# Interface edits in a nanobody designed against a bacterial methyltransferase

Target, a bacterial methyltransferase: MDIYSKPELYDAIHRHYSRDSELITSIAKRAGNPVLELAAGTGRLAQLIVDLGYNYTGLDLSGEFIDVARAKYGKRTTFVVGDMQQFHLSKQFNFIFIGFNSFLHNLTDQEANRCLNCVRNHLTKDGLFLVSIFIPDPSFLYRETGKLYPATSLFEYDGSRCRIMETNEFDDETQVNQLTWRLERDGQLAPEEYCYNMRMIYPHSMDILLSEAGLIIKEKLGNYDGTPMDEESGMQIYVCSKN

Starting nanobody binder (numbered sequentially along the chain): QVQLVESGGGLVQAGGSLRLSCAASGNLSRVNRVGWYRQTPGSQRELVATIERRGSSFAGNTNYVDSVKGRFTISGDNAKNTVYLQMSSLKPEDTAVYYCNLDKETPSGQGVIDYWGQGTQVTVSS

All structures and effects described here are computed predictions, not binding measurements.

## 1. Asn32Phe

Predicted binding is essentially unchanged by Asn32Phe in CDR1. The binder's asparagine hydrogen-bonds to target Arg19, whereas phenylalanine rests against that residue. The exchange of a polar contact for a nonpolar one appears roughly even, and the starting sequence remains the working design.

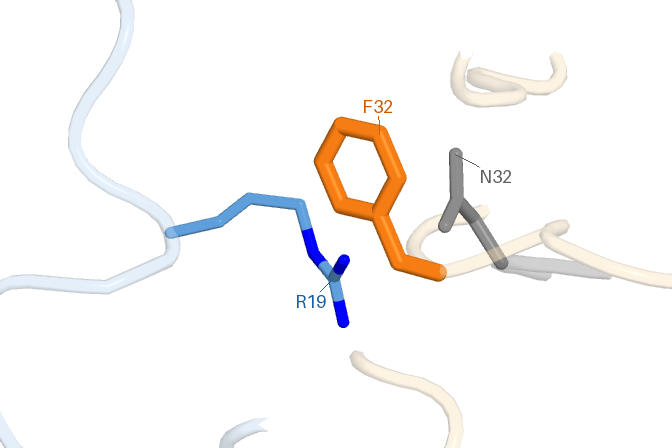
Asn32Phe beside target Arg19, with the old side chain gray, the new one orange and target residues blue. Here and below, any dashes link polar atoms that lie close in one sampled model; the text follows the consensus of the predictions, so the two can differ.

## 2. Arg30Leu and Gly109Ile

Together, Arg30Leu in CDR1 and Gly109Ile in CDR3 are predicted to boost binding greatly. Leucine gives up arginine's salt bridge to target Asp137 but still lies against Gly234, which now forms a backbone hydrogen bond with binder Ser29. Ile109 only grazes target His14 and Tyr196, while binder Asp103 gains a salt bridge to target Arg19. The benefit may come from a resettled interface and cannot be assigned to either edit. Both enter the working design.

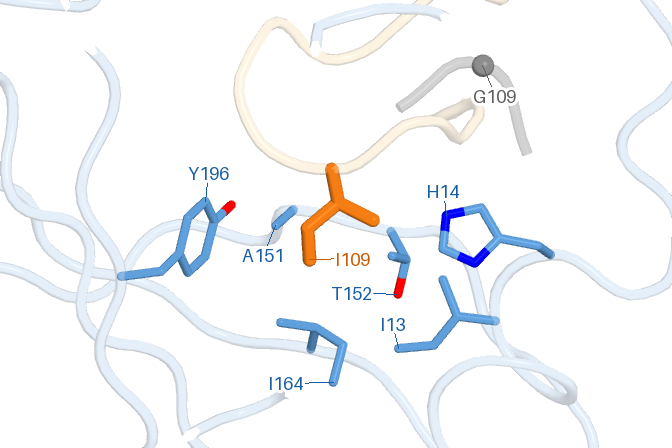
Gly109Ile near target His14 and Tyr196, with the old binder superimposed on the new pose.

## 3. Asn27Tyr and Asn32Thr

Predicted binding is improved by the CDR1 pair Asn27Tyr and Asn32Thr. Where Asn27 hydrogen-bonds to target Asp137, tyrosine spreads across Asp137, Ser139 and Phe140. Thr32 lies against target Arg19, as asparagine does in the working design. The broader aromatic contact is a plausible source of the gain, although neither edit is tested alone. Both are carried forward.

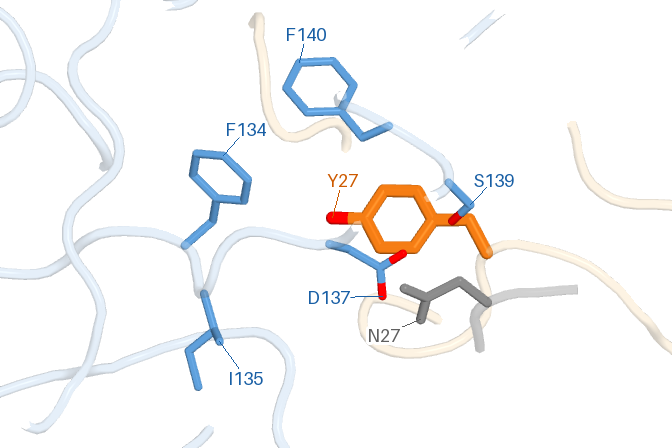
Asn27Tyr with target Asp137, Ser139 and Phe140.

## 4. Tyr27Arg and Val112Tyr

Combining Tyr27Arg with Val112Tyr in CDR3 sharply reduces predicted binding. Arg27 forms a salt bridge with target Asp137 but leaves Ser139 and Phe140. Tyr112 leans on target Arg19 instead of valine's partner, Tyr17, and binder Leu30 and Glu105 lose contact with target Met235. The new charge pair apparently cannot offset the lost packing, and the edits are dropped.

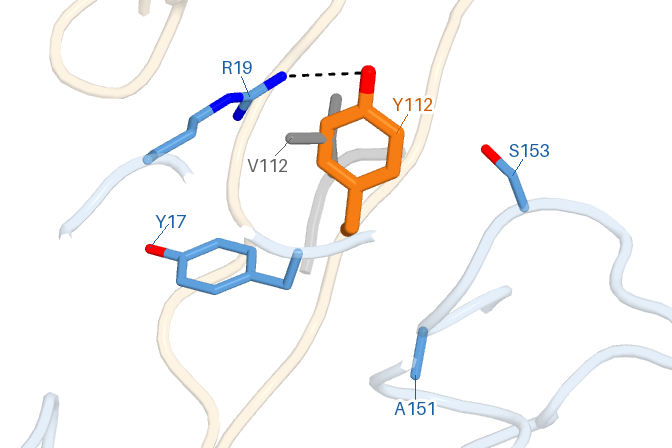
Val112Tyr with target Tyr17, Arg19 and Ser153.

## 5. Thr32Asp

Thr32Asp is predicted to diminish binding severely. The binder's threonine sits against target Arg19, so an acidic replacement might seem well matched, but the mutant cannot be placed on the target with confidence. No reliable contacts are therefore available to explain the result. Threonine stays.

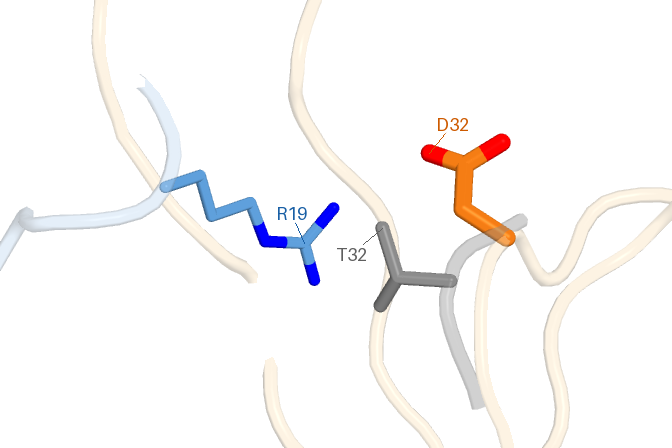
Thr32Asp and target Arg19.

## 6. Gly111Thr

With Gly111Thr in CDR3, predicted binding is improved. Glycine only brushes target Tyr17, whereas threonine fits against target Thr152. Binder Glu105 also gains packing on target Arg19, although the backbone hydrogen bonds from binder Ser108 to target Tyr196 and from binder Gln110 to target His14 disappear. A small branched side chain probably adds useful contact and may restrain the loop. This mutant becomes the working design.

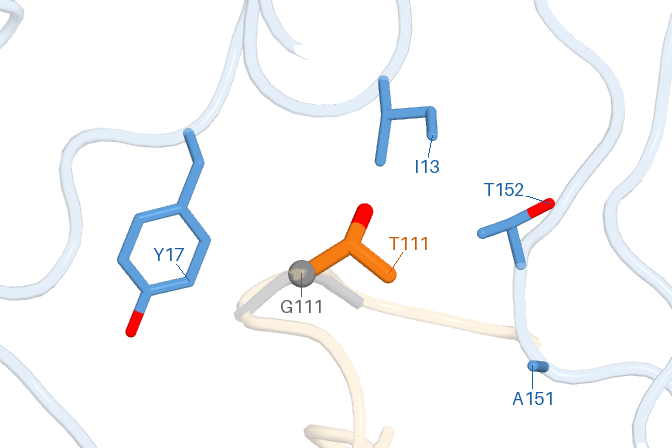
Gly111Thr with target Tyr17 and Thr152.

## 7. Gly55His and Ser108Thr

Predicted binding is greatly reduced by Gly55His in CDR2 together with Ser108Thr in CDR3. The Gly55 backbone hydrogen-bonds to target Asn223 and Asp225; histidine loses these bonds and rests on Thr227. Thr108 keeps serine's hydrogen bond to target Glu166 and its packing on Phe140 and Leu179, and also reaches Met198. Position 55 is thus the likelier cause, though the edits are not separated. Neither is kept.

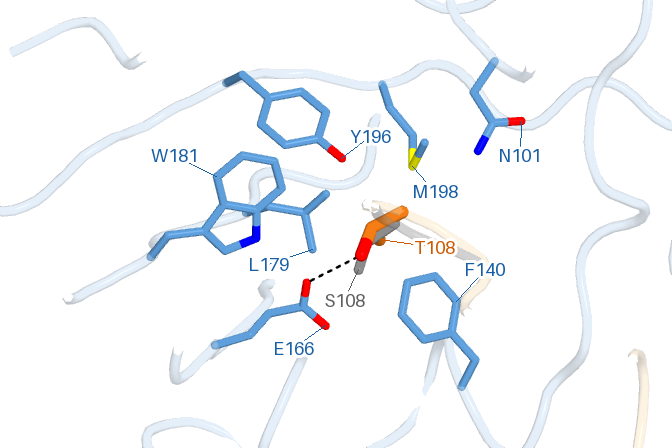
Ser108Thr with target Phe140, Glu166, Leu179 and Met198.

## 8. Tyr27Phe and Ser56Arg

The mutant carrying Tyr27Phe and the CDR2 edit Ser56Arg shows a large fall in predicted binding. Phe27 retains target Asp137 but loses Ser139 and Phe140. Arg56 replaces serine's hydrogen bond to target Asp230 with salt bridges to Asp230, Glu231 and Glu232, while neighboring binder Gly55 loses its bond to target Asn223. Exposed salt bridges often contribute little because water competes for the charges, which may apply here. Both edits are discarded.

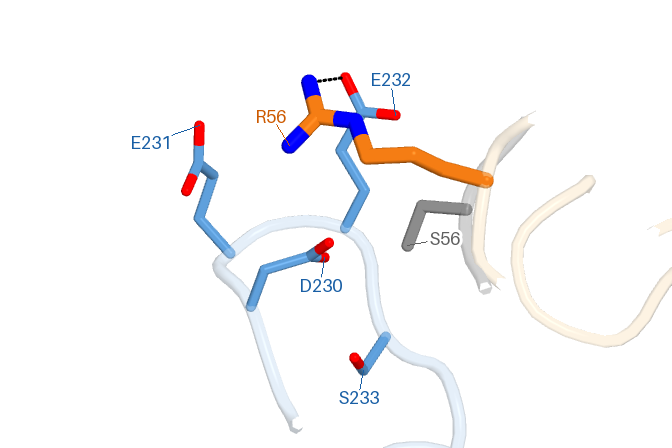
Ser56Arg with target Asp230, Glu231 and Glu232.

## 9. Gly55Arg

On its own, Gly55Arg is predicted to diminish binding strongly. Arginine forms a salt bridge with target Asp137 and contacts Glu232 and Ser233, but glycine's backbone bonds to Asn223 and Asp225 are gone, as is the bond from binder Ser56 to target Asp230. Histidine loses the same backbone bonds, suggesting that a bulky side chain prevents CDR2 from seating closely. Glycine is retained.

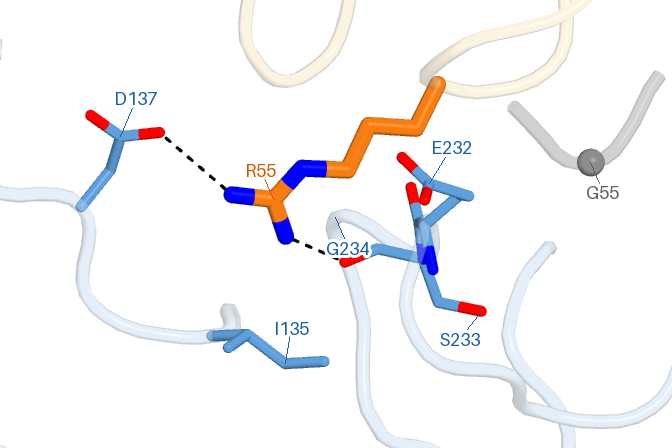
Gly55Arg with target Asp137, Glu232 and Ser233, with the old binder superimposed on the new pose.

## 10. Arg54Gly and Ser108Asp

Pairing Arg54Gly in CDR2 with Ser108Asp greatly reduces predicted binding. Arg54 lies along target Asp225 and Thr227 and holds Asp225 through a salt bridge and a hydrogen bond to its backbone; glycine hardly reaches it. Asp108 puts a negative charge beside target Glu166, where serine makes a hydrogen bond. Lost attraction and new repulsion could both contribute, and the working design stands.

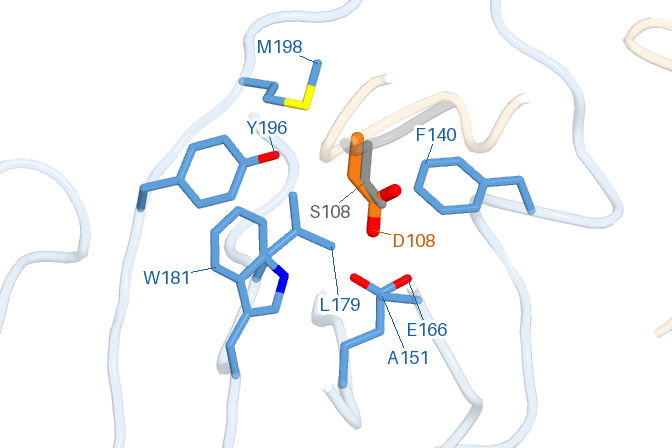
Ser108Asp with target Phe140, Glu166, Leu179 and Met198.

## 11. Ile109Gly and Ile113Leu

Predicted binding is much reduced by the CDR3 edits Ile109Gly and Ile113Leu. In the working design, Ile109 nestles against target Thr152, Ile164 and Trp181, whereas glycine makes only glancing contact with Trp181 and Tyr196. Leu113 preserves isoleucine's contacts with target Pro150 and Thr152. Vacating the largely hydrophobic site at 109 is the more likely cause, though binder Gln110 also loses its bond to target Asp20. Both isoleucines stay.

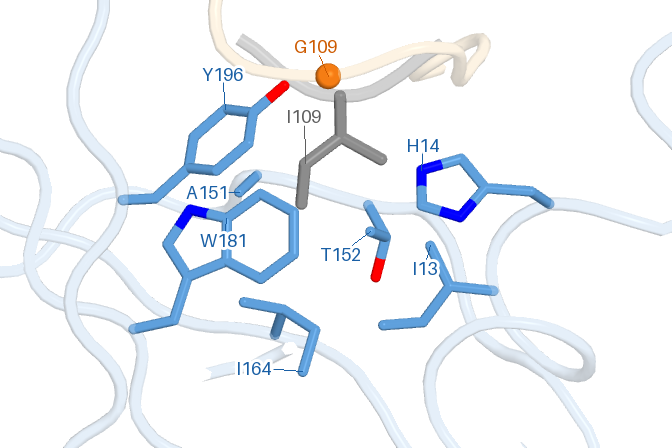
Ile109Gly with target Thr152, Ile164, Trp181 and Tyr196.

## 12. Tyr27Gln

Tyr27Gln is predicted to diminish binding. Glutamine only skims target Ser139 and Phe140, where tyrosine covers both of these and Asp137. Hydrogen bonds from binder Thr106 to target Ala151 and from binder Val112 to target Ser153 also disappear. This single edit supports a role for tyrosine's broad side chain, which is retained.

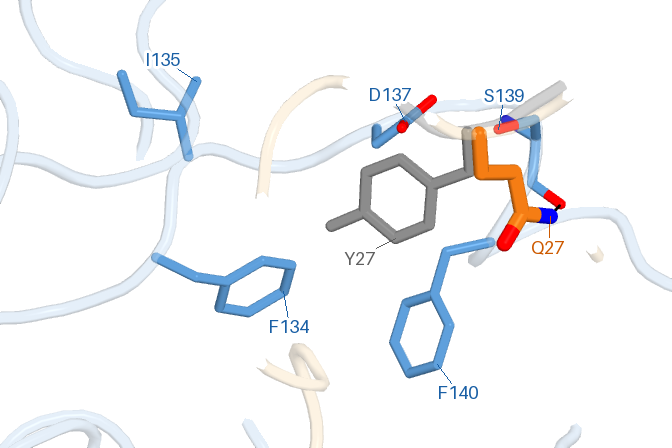
Tyr27Gln with target Asp137, Ser139 and Phe140.

## 13. Leu30Ile and Arg54Ile

With Leu30Ile and Arg54Ile, predicted binding is markedly reduced. Ile30 matches leucine's contacts with target Gly234 and Met235. Ile54 cannot reproduce arginine's polar bonds and scarcely meets target Asp225 and Thr227, and binder Gly55 loses its bond to target Asn223. A loosened CDR2 is the more plausible explanation. Neither edit is adopted.

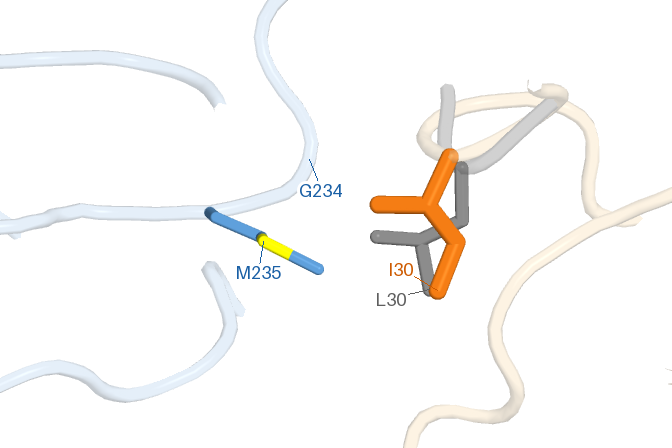
Leu30Ile with target Gly234 and Met235.

## 14. Ile109Val and Ile113Tyr

Ile109Val combined with Ile113Tyr reduces predicted binding. The shorter valine keeps target Thr152 and Trp181 and picks up Ala151, but no longer reaches Ile164. Tyr113 adds target Ser153 to the contacts with Pro150 and Thr152, while binder Val112 loses its backbone bond to Ser153. Either poorer filling at 109 or extra bulk at 113 could be responsible, and both edits are set aside.

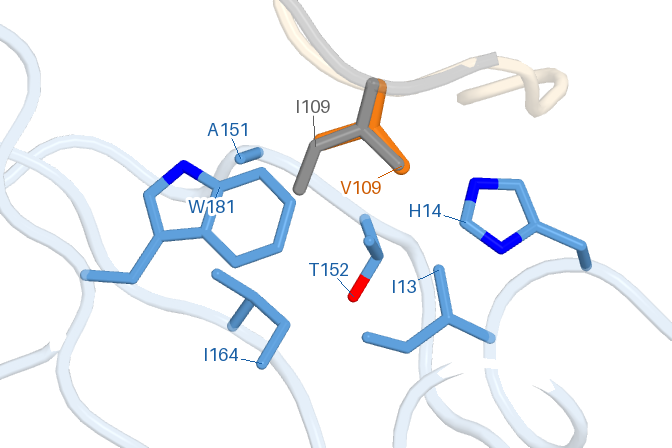
Ile109Val with target Ala151, Thr152, Ile164 and Trp181.

## 15. Tyr27Asn and Arg54Lys

Predicted binding is reduced by Tyr27Asn with Arg54Lys. Asn27 hydrogen-bonds to target Asp137 but lacks tyrosine's reach to Ser139 and Phe140. Lys54 still lies along target Asp225 and Thr227, yet makes neither arginine's salt bridge nor its hydrogen bond. Positive charge alone seems insufficient to reproduce that grip, although its share of the loss is unknown. The edits are not kept.

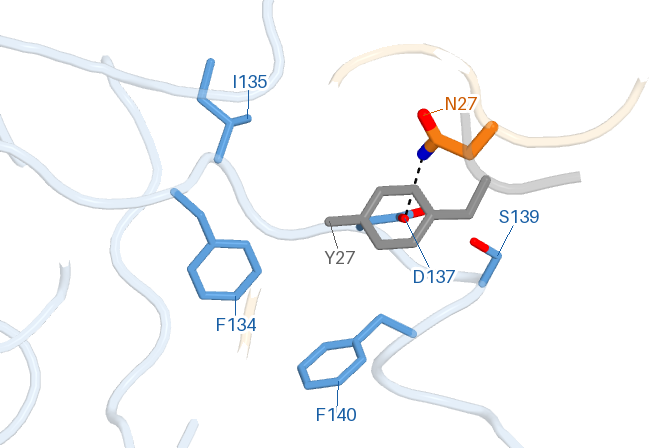
Tyr27Asn with target Asp137, Ser139 and Phe140.

## 16. Tyr27Asn and Pro107Gln

Tyr27Asn together with Pro107Gln in CDR3 is predicted to diminish binding. Asn27 again contacts only target Asp137. Gln107 keeps proline's packing on target Phe134 and Phe140 and hydrogen-bonds to the backbone of Ile135 and Asp137, but the backbone bond to Asn101 is lost. Binder Ser108 also leaves Phe140. Losing tyrosine, proline's rigidity or both may outweigh the new bonds, and the working design is unchanged.

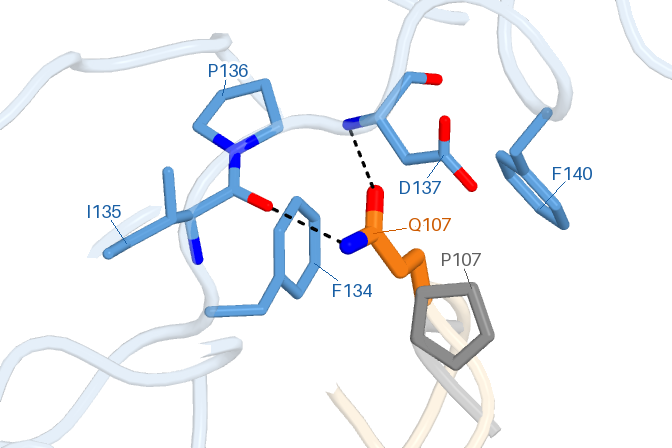
Pro107Gln with target Phe134, Ile135, Asp137 and Phe140.

## Final design and favored features

The best design is mutant 6, which carries Asn27Tyr, Arg30Leu, Asn32Thr, Gly109Ile and Gly111Thr. Its predicted binding is greatly improved over the start, and its interface is modelled with confidence.

Final sequence: QVQLVESGGGLVQAGGSLRLSCAASGYLSLVTRVGWYRQTPGSQRELVATIERRGSSFAGNTNYVDSVKGRFTISGDNAKNTVYLQMSSLKPEDTAVYYCNLDKETPSIQTVIDYWGQGTQVTVSS

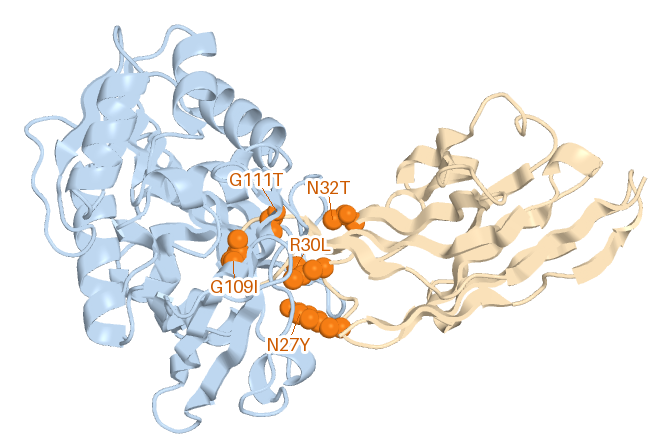
The final complex, with the target pale blue, the binder pale orange and side chains that differ from the start shown as orange spheres.

In CDR1, the predictions favor tyrosine at 27 across target Asp137, Ser139 and Phe140, and leucine at 30 against Gly234 and Met235. Position 32, beside target Arg19, tolerates neutral side chains of different sizes. In CDR2, they favor Arg54, Gly55 and Ser56, which grip the acidic target loop from Asn223 to Glu232, partly through the binder's backbone.

In CDR3, they favor isoleucine at 109 against target Ile164 and Trp181, threonine at 111 against Thr152, and a small neutral hydrogen-bonding residue at 108 beside Glu166. Pro107 and Ile113 supply further packing. Binder Glu105, paired with target Arg19, and binder Gln110, bonded to target Asp20 and Arg44, also contribute contacts but are never varied.

Single edits argue against aspartate at 32, arginine at 55 and glutamine at 27. Paired edits argue, less directly, against replacing Arg54, shrinking Ile109 or placing an acid at 108. Overall, the predictions favor close packing and intact backbone hydrogen bonds over arginines added to meet the target's acidic residues.